# Mutating a nanobody against an RloB family protein

The target was an RloB family protein from Bacteroidaceae, possibly a single domain of it.

Target sequence: MNSANRLALVQKAINIKEQERQRGRTYNQNWVVFDKDDFPENDFNSAILSARQNGFEVAYSNQAFEFWFLLHFNLYQGALHRSRYEKMLSTLLGFAYTKKSGVSSKMFNALFLKQEQAINHAKTIMKQFDGNNPAQQESSTTVYRLVEELNNFL

Starting nanobody: QVQLVESGGGLVQPGGSLRLSCAASGITFSNYSVGWYRQAPGKQRELVARSGSDRSTYYADSVKGRFTISRDNDKSTVYLQMNSLKPEDTAVYYCNIFTYYGKVLLLLSSWGQGTQVTVSS

Computed backbone of the complex, before any changes:
Amino acid sequence: MNSANRLALVQKAINIKEQERQRGRTYNQNWVVFDKDDFPENDFNSAILSARQNGFEVAYSNQAFEFWFLLHFNLYQGALHRSRYEKMLSTLLGFAYTKKSGVSSKMFNALFLKQEQAINHAKTIMKQFDGNNPAQQESSTTVYRLVEELNNFL
Amino acid sequence: QVQLVESGGGLVQPGGSLRLSCAASGITFSNYSVGWYRQAPGKQRELVARSGSDRSTYYADSVKGRFTISRDNDKSTVYLQMNSLKPEDTAVYYCNIFTYYGKVLLLLSSWGQGTQVTVSS
């Protein structure tokens, strides 16, 4: 059940893309966003491959999306277990953050001016990996690529 | 097929105004996030204004207070009202949109089109 959640997300994305096409809507870029979490390495890597084979770009985070937020504040090289993310982030923000609360305007304001720094930190980390085994690239995120696409349109 | 069409550019004197339009058939902008971008000769493209699907707005510091983004859902059109125009606002202006369904993001941009704004005496 849990091992199929990422492949189920990819199948849902494929269905959405097809439903949009049937309604006369096609898009230049199609993205899926998901975390490694506790999913088995083969399931995570297979979902990334399946998405790419079906014309999706993948913005993944190992271990969780909150790592992208942490990179706004510091360069964190090496493995950092996701159980620490919420407490670390709350300390850095100066107010409580939980995954359940999501992104508020208060959090957006705290992160906004640090986005370029976050991109550079994520790129520095990704240079340490060859890209062949995302599940073993702890800790890392490719969310910066989606952010760059939203900011840069060449 | 959905297409984005920018219009409303032109030649205007400093201090003048223009209203740019970004129109698309077959969609309702209320479910989309819309960004206006510009590219001046020899410069990189920059974000000028963004209107989120939640009605939040962002403006670059260089245009804040002079430019206003708005929507007309009945016409499936998003506008950029540009007031107090300056020579440094001269650029080709583009719009891009995206929507999302949970963890799935779908992006559409006008790539290579756009509308020219020229501000000169």

All structures and binding effects here were computed rather than measured. Residues are numbered sequentially along each chain, without an antibody scheme.

The starting nanobody laid CDR3 along a target strand, pairing backbones between target Asn28 and Val33. CDR3 side chains reached the target's helices at Leu9, Ala13, Ile16, Glu20, Leu146 and Leu150. CDR1 met the loop bearing target Arg25 and Tyr27, while the framework covered the target's C-terminal end. Each mutant was built on and compared with the best design so far, called the reference.

## 1. G26Y and L106V

With G26Y and L106V, predicted binding improved. In CDR1, Tyr26 only grazed target Gly24 and Arg25. In CDR3, Leu106 had lain against target Tyr27 and Asn30, whereas Val106 sat on Ala13. The pose shifted: binder Leu105 replaced Lys103 as the backbone partner of target Val33, and binder Val2 paired with target Thr26. This realignment may explain the gain, though neither mutation was tested alone. The mutant became the reference.

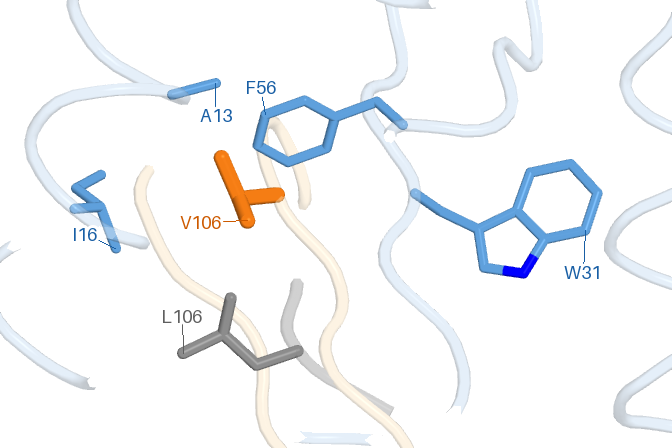
L106V near target Ala13, Ile16, Trp31 and Phe56, with the old binder laid onto the new pose (old side chain gray, new orange, target blue). Here and below, any dashes link polar atoms that lie close in one sampled model; the text goes by what most predictions agree on, which may be fewer bonds.

## 2. I27L and R50P

With I27L and R50P applied, predicted binding fell sharply. No reliable pose emerged. Ile27 in CDR1 had rested on target Arg25, and Arg50 in CDR2 had merely brushed target Leu154. Proline restricts the backbone and removes its hydrogen-bond donor, so it may have disturbed the nanobody's own fold.

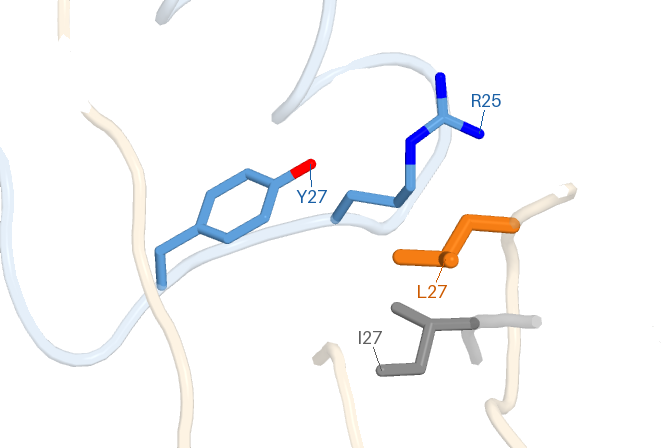
I27L beside target Arg25 and Tyr27.

## 3. Y32N and L107F

In silico, the Y32N/L107F mutant's affinity dropped far below the reference's. Tyr32 in CDR1 had both leaned on and hydrogen-bonded to target Tyr27, but the shorter Asn32 made no lasting contact. Phe107 in CDR3 kept its backbone bond to target Trp31 and its contact with Leu146, yet traded leucine's packing against Trp31 and Leu150 for Val33. Either loss could have mattered.

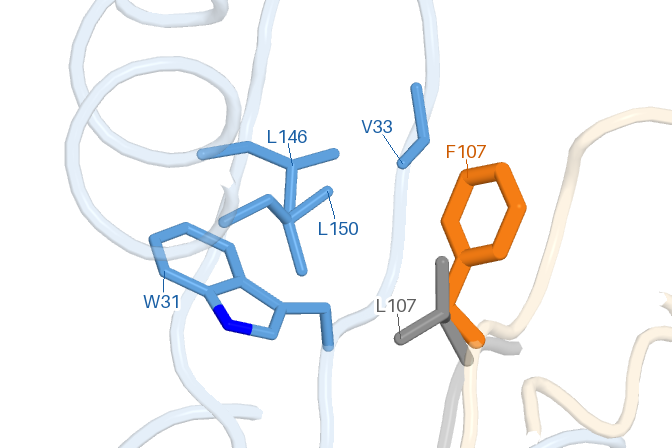
L107F among target Trp31, Val33, Leu146 and Leu150.

## 4. Y26G and L107Q

With Y26G and L107Q, modelled binding weakened greatly. The complex could not be placed with confidence. Binder Tyr26 had hardly touched the target, whereas Leu107 had nestled among target Trp31, Leu146 and Leu150. A polar amide in that hydrophobic site seemed the likelier cause, since the starting design had docked with Gly26.

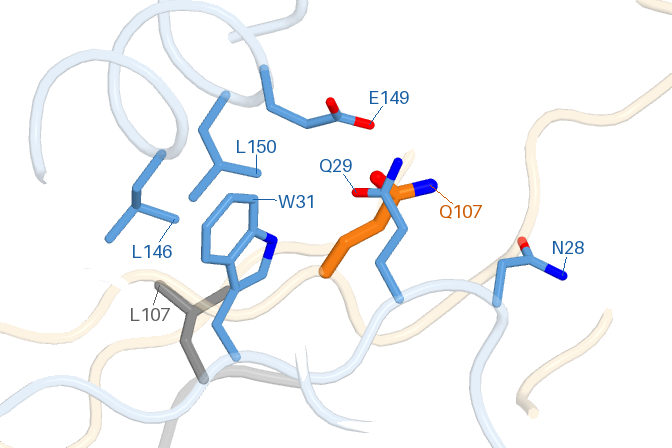
L107Q laid onto the reference pose, near target Trp31, Leu146 and Leu150.

## 5. T99I and L108H

With T99I and L108H applied, binding was predicted to be reduced. Both lay in CDR3. Ile99, like threonine, only skimmed target Tyr27. His108 kept leucine's contacts with target Tyr27 and Asn30, reached Lys17 and added a hydrogen bond to Asn30. These extra contacts did not explain the decline.

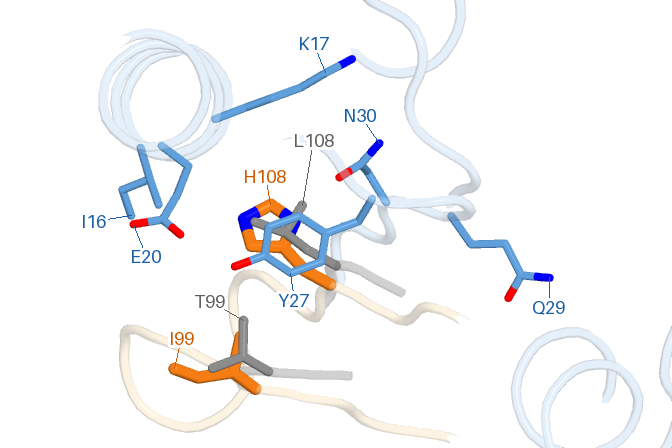
L108H and T99I near target Lys17, Tyr27 and Asn30.

## 6. Y101P and L108I

The Y101P/L108I mutant's computed affinity declined relative to the reference. Pro101 in CDR3 still met target Ile16 but lacked tyrosine's hydrogen bond to Glu20. Ile108 left target Tyr27 and Asn30 to pair with the Asn28 and Gln29 backbone and touch Leu150. Binder Val104 replaced Leu105 opposite target Val33, and Val106 left target Ala13. CDR3 had apparently slipped into a less favorable register, its alignment along the strand.

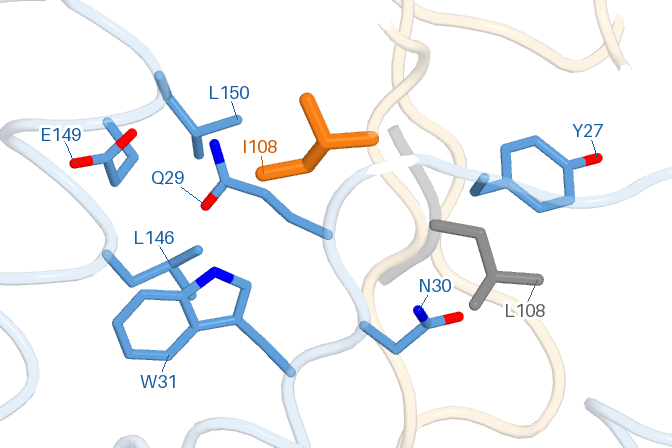
L108I near target Tyr27, Gln29, Asn30 and Leu150.

## 7. Y101T and L105F

With Y101T and L105F, predicted binding weakened markedly. Thr101 stayed on target Ile16 without bonding to Glu20. Phe105 in CDR3 kept the backbone pairing with target Val33 and lay against that residue instead of Lys12 and Val32. Binder Leu107 also lost target Leu150, so the damage may have spread along the loop.

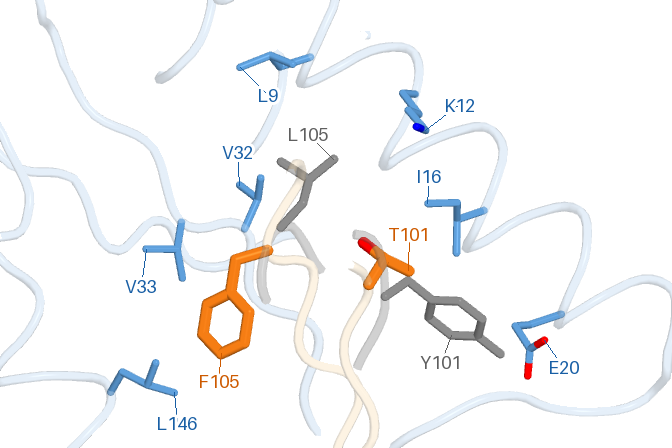
L105F and Y101T near target Lys12, Ile16, Glu20, Val32 and Val33.

## 8. Y101L and L105K

With Y101L and L105K applied, predicted binding was maintained. Leu101 lost the bond to target Glu20 and scarcely reached Ile16. Lys105 preserved the backbone pairing and moved from target Lys12 and Val32 to Leu9 and Val33, plausibly using its hydrocarbon stem. Binder Tyr26 gained contacts with target Gly24 and Arg25, perhaps compensating. The Glu20 bond thus appeared dispensable here, but the reference stayed.

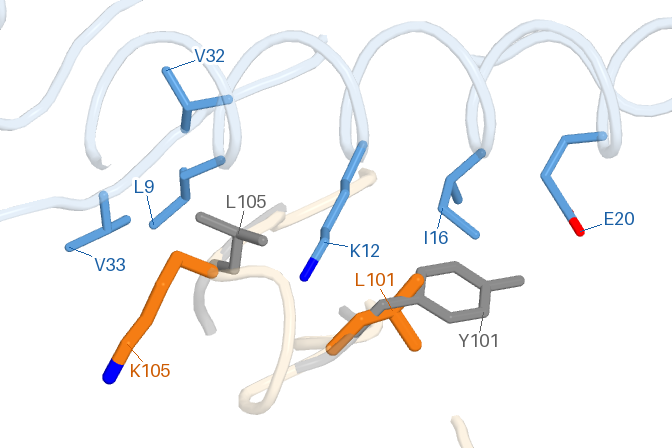
L105K and Y101L near target Leu9, Ile16, Glu20 and Val33.

## 9. Y101I and V106M

In silico, the Y101I/V106M mutant's affinity fell well short of the reference's. Ile101 retained target Ile16 but not the Glu20 bond. Met106 extended beyond valine's partner, target Ala13, to Ile16, Lys17 and Phe56. Crowding there, or a β-branched residue at binder position 101, might have strained the loop, but the contacts did not settle it.

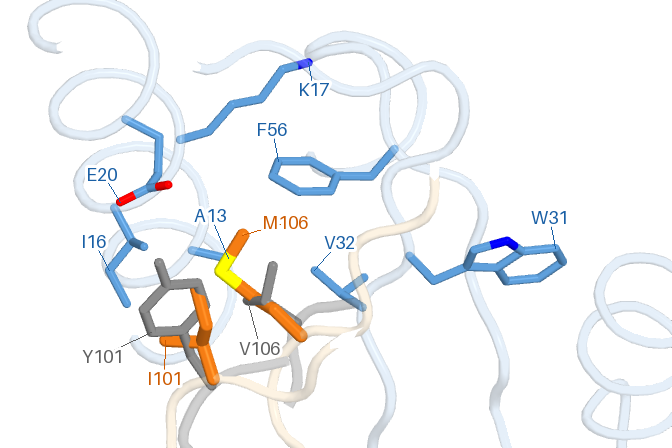
V106M and Y101I near target Ala13, Ile16, Lys17, Glu20 and Phe56.

## 10. V104S and L108Y

With V104S and L108Y, modelled binding deteriorated steeply. No dependable pose was found. Val104 in CDR3 had only grazed target Val33, while Leu108 had fitted against Tyr27 and Asn30. Tyrosine may have been too bulky there, or serine may have loosened the loop.

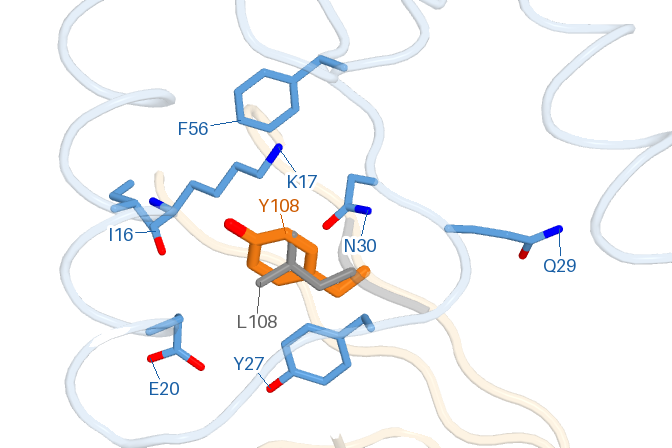
L108Y near target Glu20, Tyr27 and Asn30.

## 11. V104I and S109R

With V104I and S109R applied, binding was expected to be reduced. Ile104 remained marginal to target Val33. Arg109 in CDR3 kept serine's backbone bonds to target Asn28 and Gln29, added packing against Gln29 and Leu150, and hydrogen-bonded to the Glu149 backbone. No lost contact explained the result, though confining a long, charged side chain may have been costly.

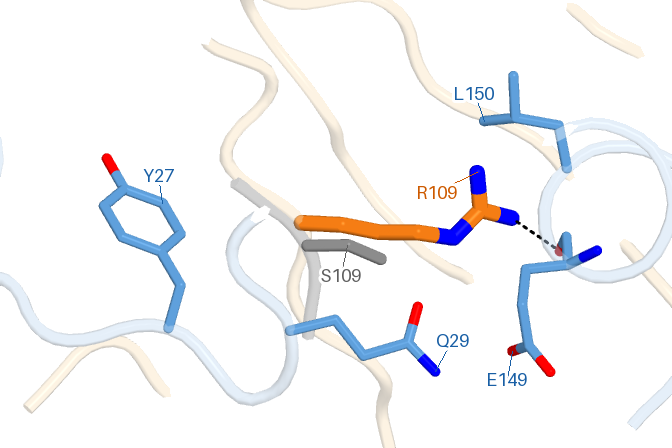
S109R near target Gln29, Glu149 and Leu150.

## 12. Y58I and V106I

The Y58I/V106I mutant's computed affinity slipped below the reference's. In CDR2, Tyr58 had rested on target Phe112, whereas Ile58 met target Phe108. Ile106 touched target Ala13 just as valine had. Binder Leu107 again lost target Leu150, and that, or the missing aromatic pairing, could have been responsible.

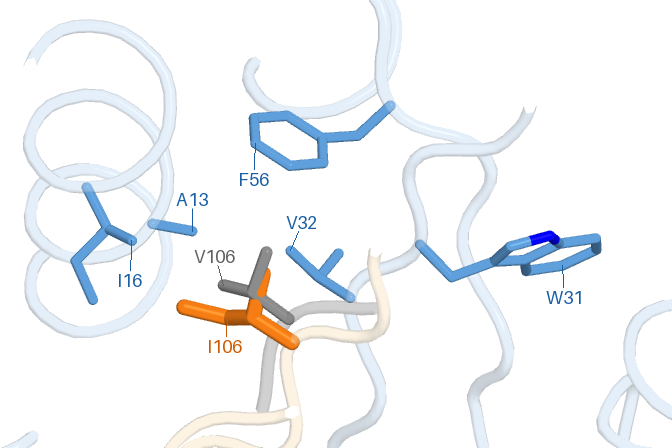
V106I near target Ala13, Ile16 and Phe56.

## 13. V104R and L108I

With V104R and L108I, predicted binding weakened. Arg104, unlike the loosely engaged valine, lay on target Leu9 and took over the Val33 backbone pairing. Ile108 again moved from target Tyr27 and Asn30 to Asn28, Gln29 and Leu150, while binder Leu107 lost its bond to target Trp31. The resemblance to mutant 6 suggested that their shared Ile108 encouraged the slip.

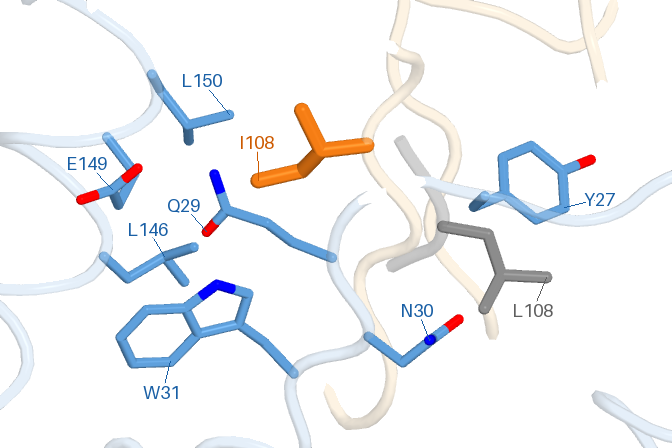
L108I near target Gln29, Trp31 and Leu150.

## 14. V104L and L105P

With V104L and L105P applied, modelled binding was greatly reduced. Leu104 gained target Lys12 and Ile16. Pro105 moved from target Lys12 and Val32 to Leu9 and Val33, retaining a backbone bond to Val33. Proline has no amide hydrogen to donate and probably suited this paired strand poorly. Binder Leu107 also let go of target Leu150.

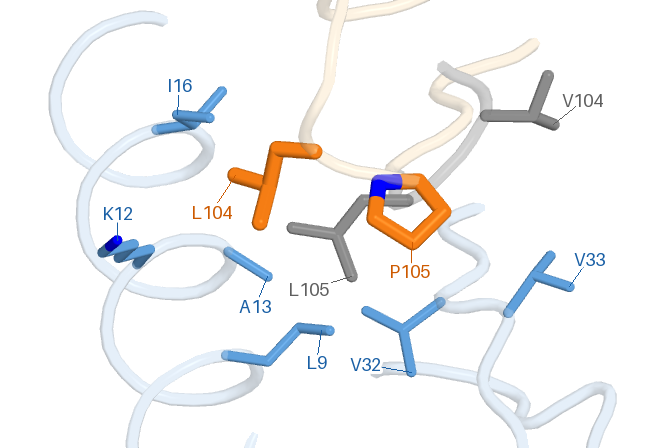
L105P and V104L near target Leu9, Lys12, Ile16 and Val33.

## 15. L105F and S109T

In silico, the L105F/S109T mutant's affinity improved over the reference's. Phe105 kept leucine's contacts with target Lys12, Val32 and Val33, and added Leu9 and Ala13. Thr109 preserved serine's backbone bonds and nestled against target Gln29, and its β-branching generally suits strands. Binder Leu108 also reached target Glu20, and framework Trp111 hydrogen-bonded to target Glu149.

Phe105 had sat differently in mutant 7, so its value apparently depended on the accompanying residues. Both mutations were carried into the new reference.

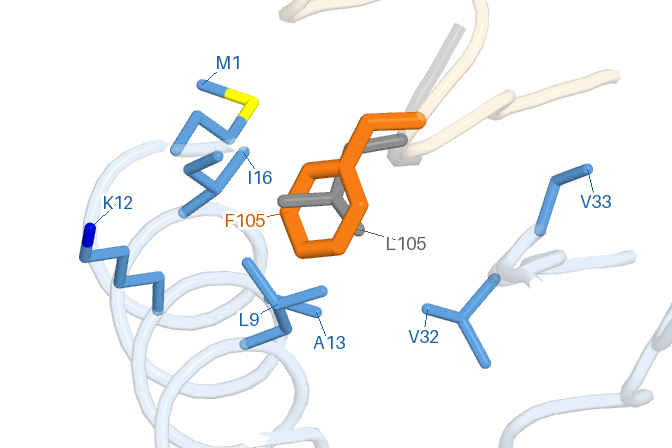
L105F among target Leu9, Lys12, Ala13, Val32 and Val33.

## 16. Y32H and L107E

With Y32H and L107E, predicted binding plunged. No credible pose remained. Binder Tyr32 had held target Tyr27 through ring contact and a hydrogen bond, which the shorter histidine may not have reproduced. Glu107 would have put a charge where leucine met target Trp31 and Leu150, probably a heavy penalty.

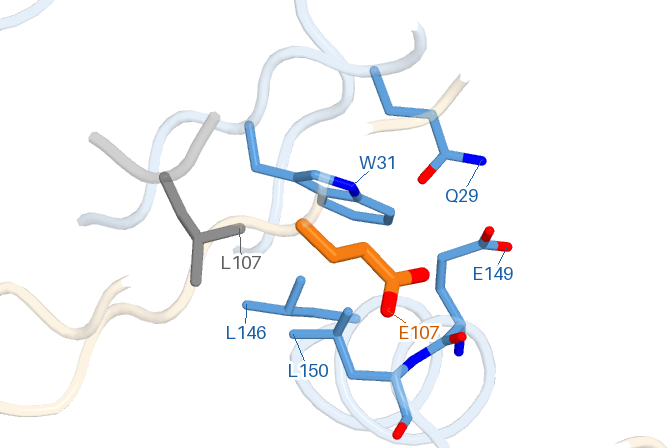
L107E laid onto the reference pose, near target Trp31, Glu149 and Leu150.

## 17. V104M and S110T

With V104M and S110T applied, modelled binding held steady. Met104 settled against target Phe153 and Leu154, where valine had only brushed Val33 and Leu154. Thr110 in CDR3 reproduced serine's packing and hydrogen bond with target Asn28, although binder Trp111 lost its own bond to that residue. Small gains and losses may have cancelled, and the reference was kept.

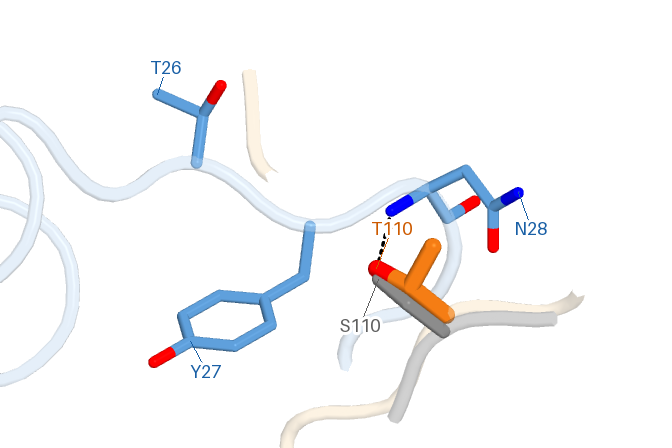
S110T beside target Thr26, Tyr27 and Asn28.

## 18. F98Y and L108I

The F98Y/L108I mutant's computed affinity sank far below the reference's. Its pose could not be established. Phe98 in CDR3 had pressed on target Leu150, a nonpolar surface perhaps unsuited to an added hydroxyl. Leu108 had spanned target Glu20, Tyr27 and Asn30, and isoleucine there had already accompanied altered poses. Either mutation could have contributed.

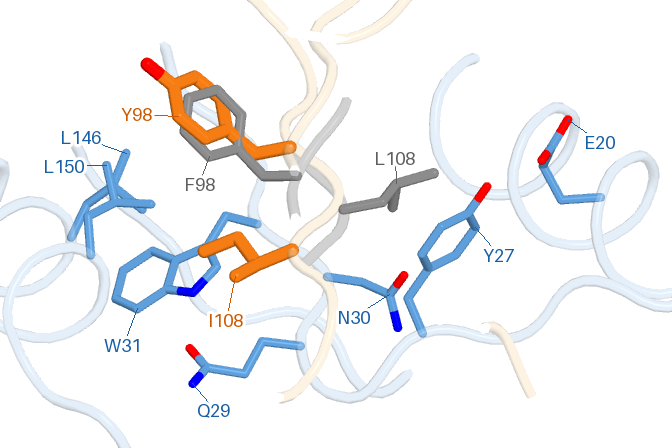
L108I and F98Y near target Glu20, Tyr27, Asn30 and Leu150.

## The best design and what this target wants

Mutant 15 was the best design, carrying G26Y, L105F, L106V and S109T relative to the start. Its predicted binding was far better than the starting nanobody's, with moderate confidence in the interface.

Final sequence: QVQLVESGGGLVQPGGSLRLSCAASYITFSNYSVGWYRQAPGKQRELVARSGSDRSTYYADSVKGRFTISRDNDKSTVYLQMNSLKPEDTAVYYCNIFTYYGKVFVLLTSWGQGTQVTVSS

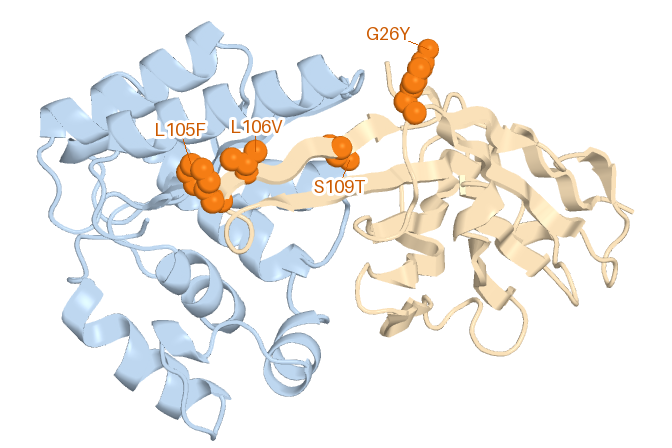
The whole final complex, with the target pale blue, the binder pale orange and side chains that differ from the start as orange spheres.

Because mutations came in pairs, individual preferences remain inferences. The predictions favored a CDR3 strand held in register, with binder residues 105, 107 and 109 paired to target Val33, Trp31 and Asn28/Gln29, respectively.

Along that strand, they favored Phe105 against target Leu9, Lys12, Ala13 and Val32, at least alongside Tyr101 and a compact Thr109. Small Val106 suited target Ala13, Leu107 suited the hydrophobic site at Trp31 and Leu150, and Leu108 suited Tyr27 and Asn30. Around it, the best design retained aromatic Tyr32, Tyr58 and Phe98 against target Tyr27, Phe112 and Leu150, respectively. Binder positions 101, 104 and 110 allowed some variation, accepting leucine, methionine and threonine in turn without a predicted gain.

The predictions disfavored mutants with proline at binder positions 50, 101 or 105, larger residues at 106, polar, charged or aromatic residues at 107, arginine at 109, or any tested replacement of Tyr32 or Leu108. Extra contacts alone did not ensure better predicted binding, and every mutant seen to shift the register established by mutant 1 or pull Leu107 off target Leu150 fared worse.